Client: What is the target?

Consultant: It is an HTH MarR-type domain-containing protein from unclassified Lachnospiraceae, possibly just one domain of it. The site is mostly helical, with a neighbouring strand surface and a loop.

Client: The target sequence is: MTPYLSQKQNQLNRLNKALSEFYHDICVQIGSSDSVFDIFYAIIALGDGCCQKDICDYAFTSKQTIHSAIHRLEKEGFLYLKSAKGREMQIFLTPKGISFSEEKIVPVIDMENQVCSGMNANELDTLLLLTEQYLCQLRAQAANLPFYIQDEKKT

The starting minibinder is: MSDRPSFAELARRAVRRVGDPARFSLGDGQAEFRANGYTDEELKRNYREVFRELRVAVEAAEEAQQ

How do they meet?

Consultant: The binder's third helix lies against the target's helices, while a loop and the beginning of its second helix meet the target's strands and Asp48. All structures and binding changes here come from computation, not from lab measurements. Each variant is compared with the template, meaning the best design so far.

Client: Any binding benefit from Y47R/R55M?

Consultant: None, it's a predicted liability. In the template's third helix, Tyr47 rests on target Val106 and Ile109 and hydrogen-bonds to Asn113, while Arg55 forms a salt bridge with target Glu102. The variant has no reliable pose. Charge beside hydrophobic residues could be responsible, as could losing the salt bridge.

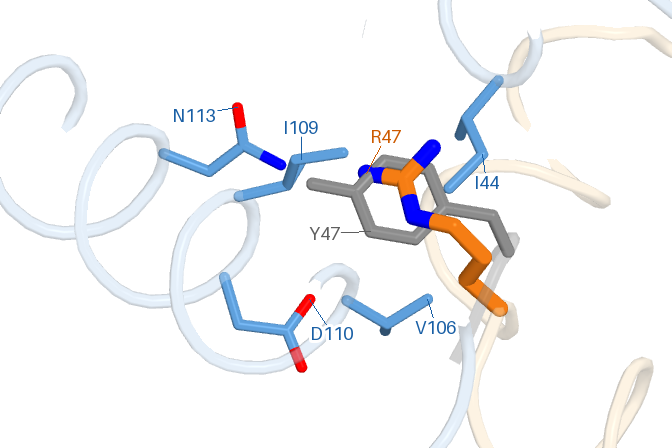
Y47R near target Val106, Ile109 and Asn113, with the old side chain gray, the new one orange and target residues blue. Each close-up shows one of several predicted models, with close polar atoms joined by dashes; the text follows the consensus of the predictions, so the two can differ.

Client: With A22I/R48Y, would the binder hold the target more firmly?

Consultant: No, far less firmly, by prediction. Binder Ala22, in the loop, has no steady contact, but binder Arg48 touches target Val106 and pairs with Asp110. Tyrosine cannot supply that positive charge, a plausible cause, though the mutations come together and the variant's placement is uncertain.

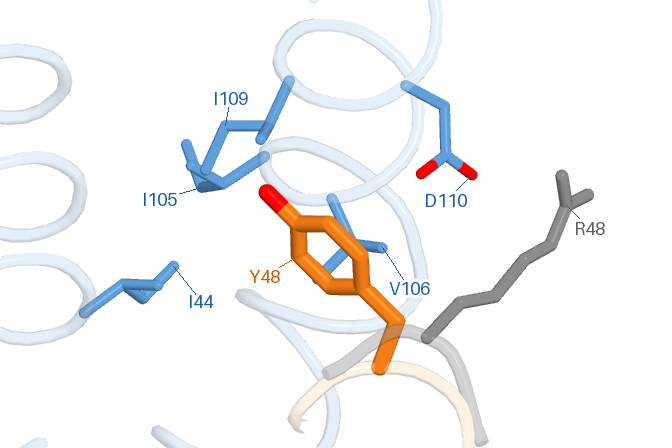
R48Y laid onto the template's pose, near target Val106 and Asp110.

Client: What does F24R do to the strength of the complex?

Consultant: It greatly weakens the modelled complex. The binder's loop residue Phe24 lies against target Ile98, and with arginine no convincing arrangement emerges. I infer that this spot favors a hydrophobic side chain over a charged one.

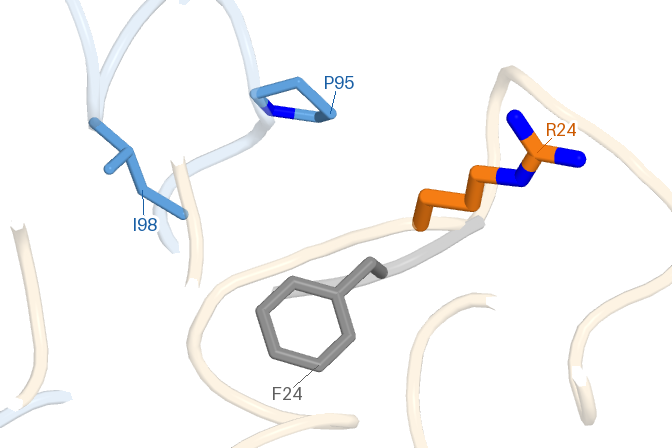
F24R beside target Pro95 and Ile98.

Client: Any benefit from G27H?

Consultant: No predicted benefit, no harm. Gly27, in the binder's second helix, hydrogen-bonds to target Asp48 through its backbone. Histidine also bonds to Asp48 and leans on it and target Phe92. There seems to be room for a side chain, but the extra contact brings no clear gain.

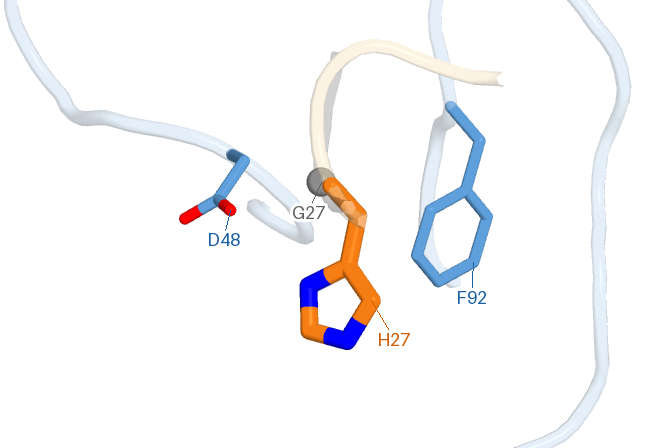
G27H with target Asp48 and Phe92.

Client: Would G27S/Y47R give a firmer hold?

Consultant: No, a looser one is predicted, without a trustworthy pose. Binder position 27 tolerates histidine, whereas Y47R appears in both this and an earlier weakened variant. That casts suspicion on arginine facing target Val106 and Ile109, without isolating it.

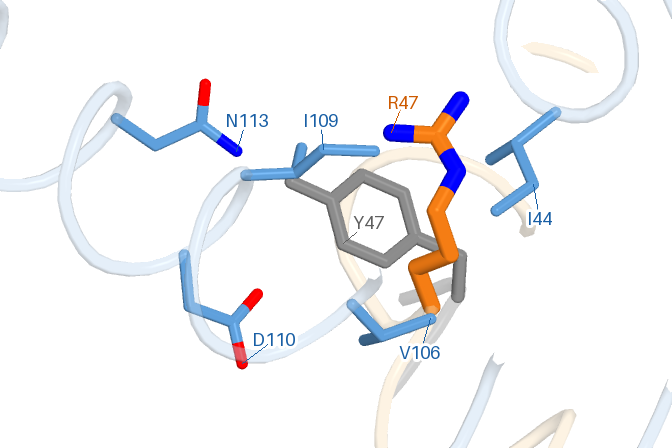
Y47R facing target Val106, Ile109 and Asp110.

Client: What does F51H do to the complex?

Consultant: It weakens it sharply in the prediction. Phe51 sits midway along the binder's third helix, nestled among target Ile44, Ile98, Ser101, Glu102 and Val106. Histidine keeps a ring but is smaller and more polar, probably a poor match for this largely hydrophobic patch. Its own contacts cannot be placed reliably.

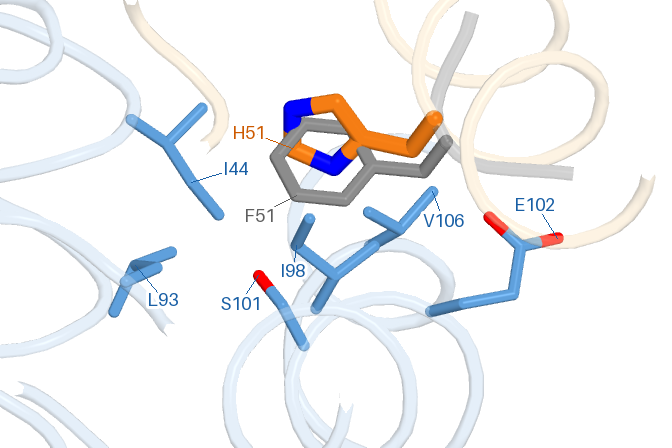
F51H amid target Ile44, Ile98, Ser101, Glu102 and Val106.

Client: Is there any gain from R48K/F51M?

Consultant: None, binding is expected to suffer, and the docking becomes uncertain. Lysine keeps the binder's charge opposite target Asp110, and methionine keeps position 51 hydrophobic. Shape may therefore matter too, whether arginine's reach or phenylalanine's flat ring.

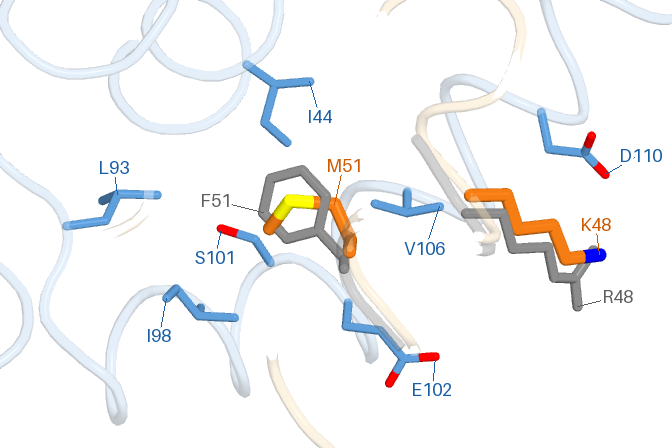
R48K/F51M near target Ile44, Val106 and Asp110.

Client: Would the binder grip more firmly with L26I/R52K?

Consultant: No, the computed grip is much weaker, with no dependable pose. Binder Leu26 nestles against target Asp48, Leu93 and Ile98, and its backbone hydrogen-bonds to Asp48 and Leu93. Binder Arg52 only grazes target Glu102. Isoleucine's branch near the backbone might disturb the fit at 26, but the pair leaves that unproven.

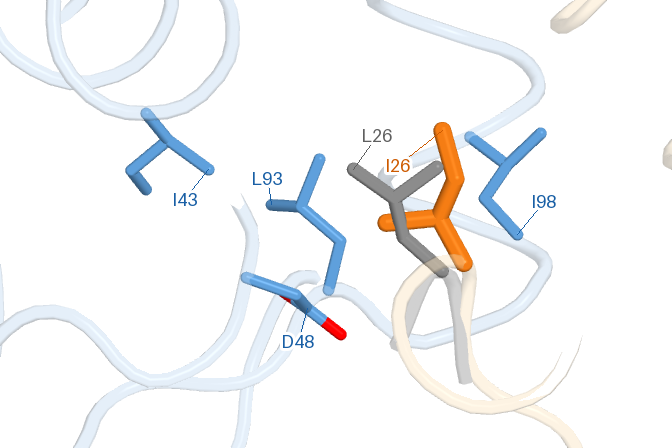
L26I laid onto the template's pose, by target Asp48, Leu93 and Ile98.

Client: What does Y47I do to the strength of the complex?

Consultant: It greatly strengthens the predicted complex, and this becomes the template. Binder Ile47 gives up tyrosine's hydrogen bond to target Asn113, keeps Val106 and Ile109, and adds contact with Asp110. Binder Arg48 shifts its packing from target Val106 to Asp110. A compact hydrophobic residue probably seats the helix better, even though binder Gln30 loses its bond to target Asp48 and Phe51 loses touch with target Ile98.

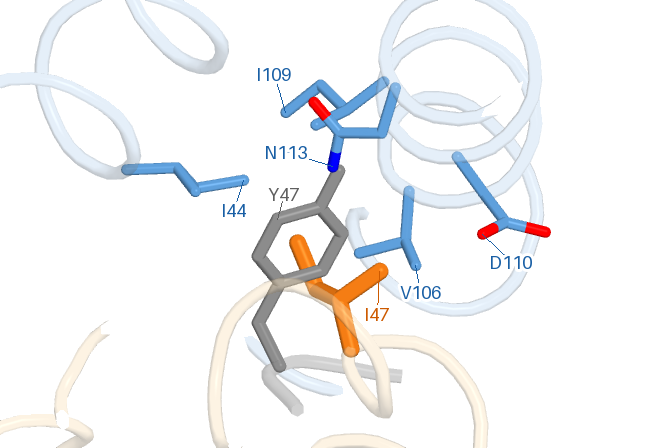
Y47I against target Val106, Ile109, Asp110 and Asn113.

Client: Any benefit from L54R/R55H?

Consultant: None, it's a large predicted liability, and the pose is unresolved. Binder Leu54 only brushes target Ile98, while Arg55 lies along target Ser99 and pairs with Glu102. Histidine is shorter and mostly uncharged, so it would probably lose that pairing. Arginine near Ile98 may add to the cost.

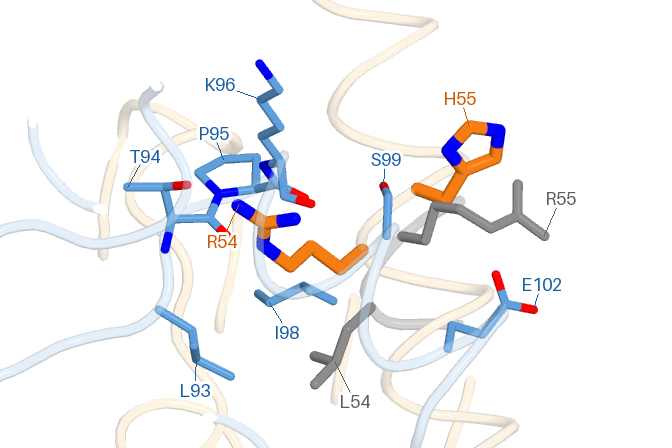
L54R/R55H laid onto the template's pose, near target Ile98, Ser99 and Glu102.

Client: With S25T/R52Y, would it hold more firmly?

Consultant: Yes, more firmly in the model, so both mutations join the template. In the binder's loop, Thr25 keeps serine's contacts with target Tyr80 and Phe92 but drops its hydrogen bond to Asp48. Binder Tyr52 settles against target Glu102, which arginine only skimmed. Either threonine's methyl or tyrosine's broad ring could improve the packing.

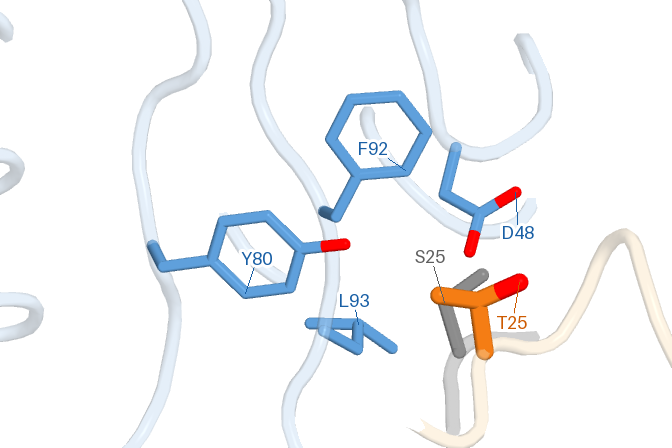
S25T beside target Asp48, Tyr80 and Phe92.

Client: What does G27S/E49G do to the complex?

Consultant: Nothing notable is predicted, so the template stays. Binder Ser27 keeps the backbone bond to target Asp48 and adds another through its hydroxyl. Binder position 49 has no steady contact either way. Glycine there might loosen the helix and mask a gain, but that is conjecture.

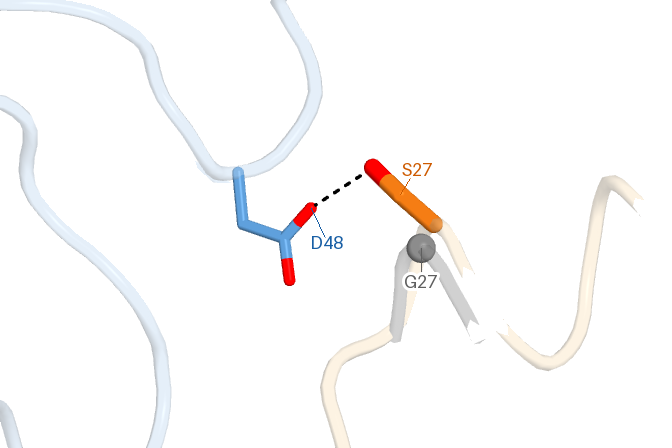
G27S next to target Asp48.

Client: Any binding benefit from I47L/F51Q?

Consultant: None, the predicted loss is large and no clear pose remains. Leucine reshapes the binder's contact with target Val106 and Ile109, while glutamine puts a polar amide where Phe51 meets target Ile44 and Val106. The latter echoes F51H, so leucine cannot be judged separately.

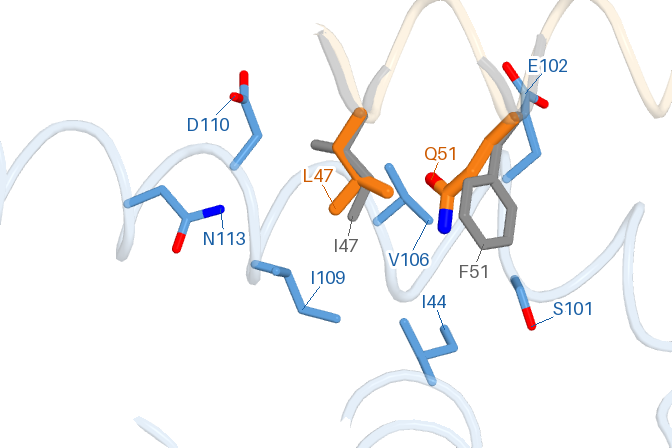
I47L/F51Q laid onto the template's pose, near target Ile44, Val106 and Ile109.

Client: Would G27S/R55K make the hold firmer?

Consultant: Yes, the prediction is firmer, and both are carried forward. Binder Ser27 again adds its hydroxyl bond to target Asp48. Binder Lys55 does what arginine did, lying against target Ser99 and Glu102 and keeping the salt bridge. Serine brought no gain alongside E49G, which might point to lysine, but neither mutation is tested alone.

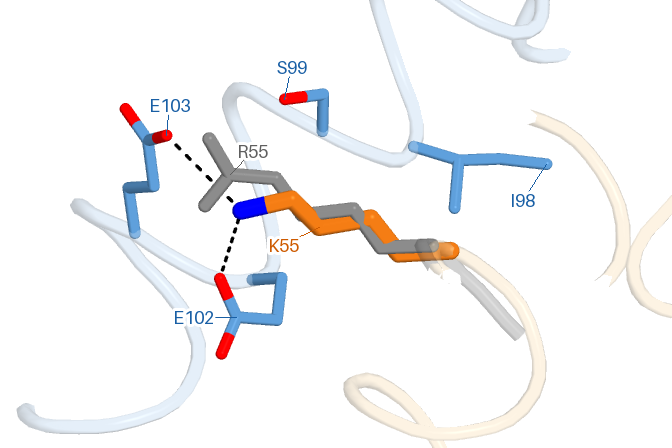
R55K with target Ser99 and Glu102.

Client: What does A22S do to its strength?

Consultant: Nothing notable in the model, and it isn't kept. Alanine and serine in this binder loop both just skim target Pro95, so the hydroxyl apparently has little to work with.

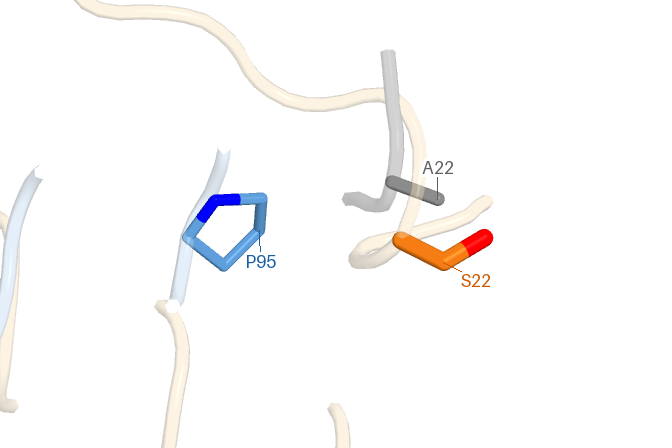
A22S near target Pro95.

Client: Any gain from R23I/R45N?

Consultant: None, it's computed to be a liability. Binder Arg23, in the loop, grazes target Tyr80, and Arg45, in the third helix, grazes target Asp110. Neither replacement keeps a steady contact. Such faint contacts explain little, though removing positive charge near an acidic surface may matter.

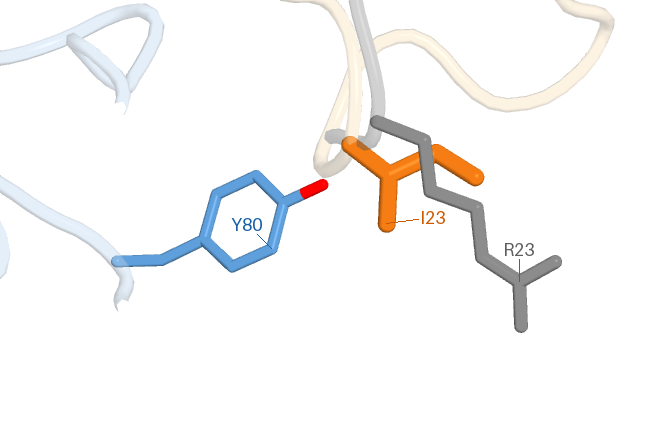
R23I near target Tyr80.

Client: Would the binder hold more firmly with R16E/A22S?

Consultant: No, it is expected to hold about as firmly as before, so the template stands. Position 16, in the binder's first helix, has no steady target contact with either charge, and Ser22 again only brushes target Pro95.

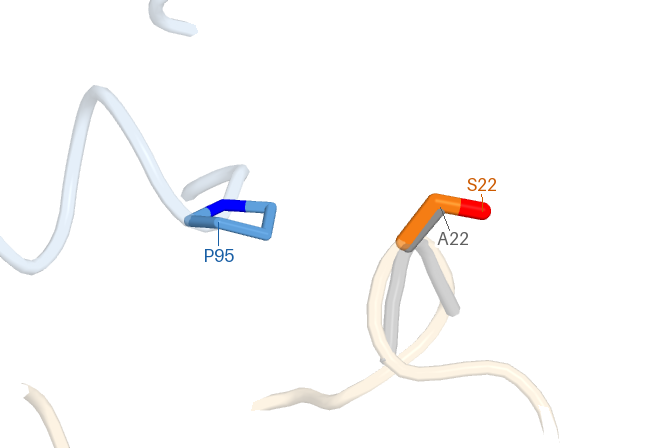
A22S alongside target Pro95.

Client: What does L26Q do to the complex?

Consultant: It weakens the predicted complex. Binder Gln26 retains the backbone bond to target Asp48 and still touches Asp48 and Leu93, but loses leucine's contact with Ile98. That suggests the hydrophobic tip matters.

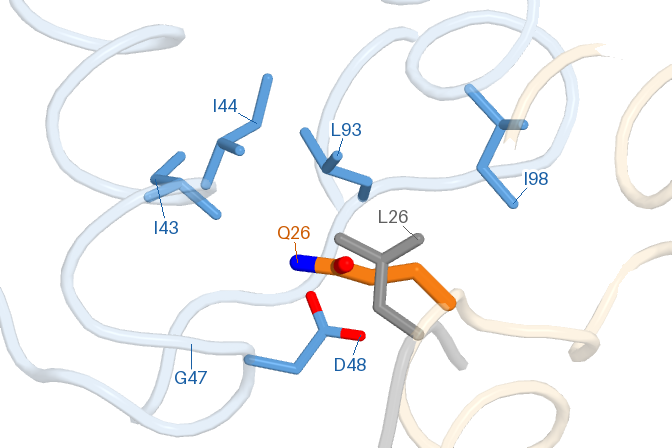
L26Q among target Asp48, Leu93 and Ile98.

Client: Any benefit from L26F/K55R?

Consultant: None, it's a large predicted liability. Binder Phe26 keeps leucine's partners and adds a backbone bond to target Leu93, and Arg55 keeps the bridge to target Glu102. Elsewhere, binder Ser27 loses its side-chain bond to target Asp48, Lys44 leaves target Asn113, and Ile47 leaves target Asp110. The bulkier ring may shift the binder, but the contacts don't readily explain so large a drop, and the return to arginine may contribute.

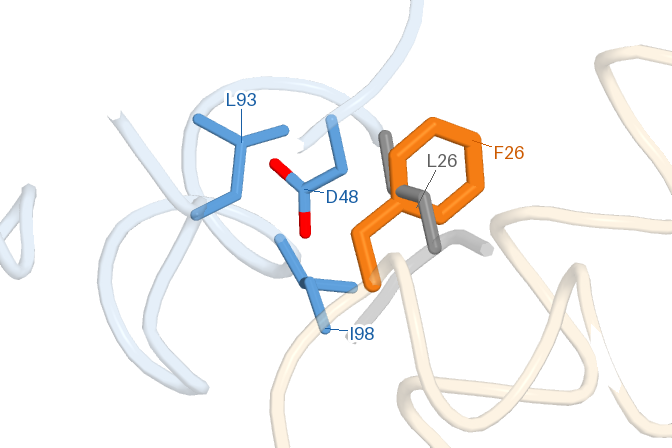
L26F against target Asp48, Leu93 and Ile98.

Client: Which design comes out best overall?

Consultant: The one carrying S25T/G27S/Y47I/R52Y/R55K. It has a confidently modelled interface and is predicted to bind far better than the start. Its sequence is: MSDRPSFAELARRAVRRVGDPARFTLSDGQAEFRANGYTDEELKRNIREVFYELKVAVEAAEEAQQ

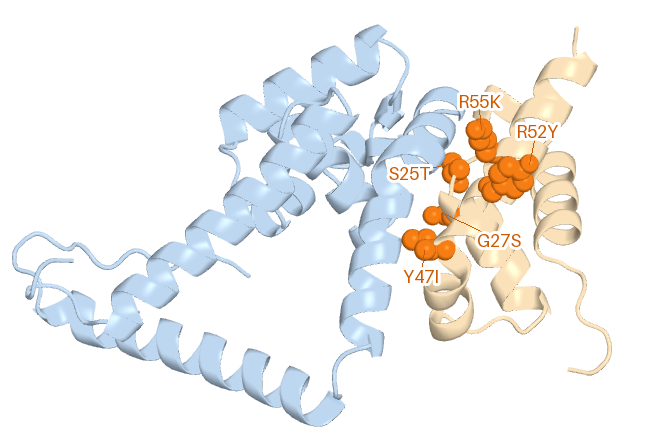
The whole final complex, with the target pale blue, the binder pale orange and side chains that differ from the start as orange spheres.

Client: So what does this target want from a binder?

Consultant: The predictions favor well-fitted hydrophobic side chains: binder Phe24 on target Ile98, Leu26 against target Leu93 and Ile98, Phe51 against target Ile44 and Val106, and Ile47 on target Val106 and Ile109, the clearest single improvement.

Around those, they favor partners for the target's acids: binder Arg48 for Asp110, Lys55 for Glu102, and the backbone of Leu26 and Ser27 for Asp48. Binder Thr25 by target Phe92 and Tyr52 by target Glu102 are supported only as a pair, as are Ser27 and Lys55. Binder positions 16 and 22 tolerate glutamate and serine, respectively.

They argue against polar or charged replacements at binder positions 24, 26 and 51 and, less certainly, against arginine at 47, reshaping Leu26 or removing positive charge near the target's acids. An extra hydrogen bond alone is no assurance of stronger predicted binding.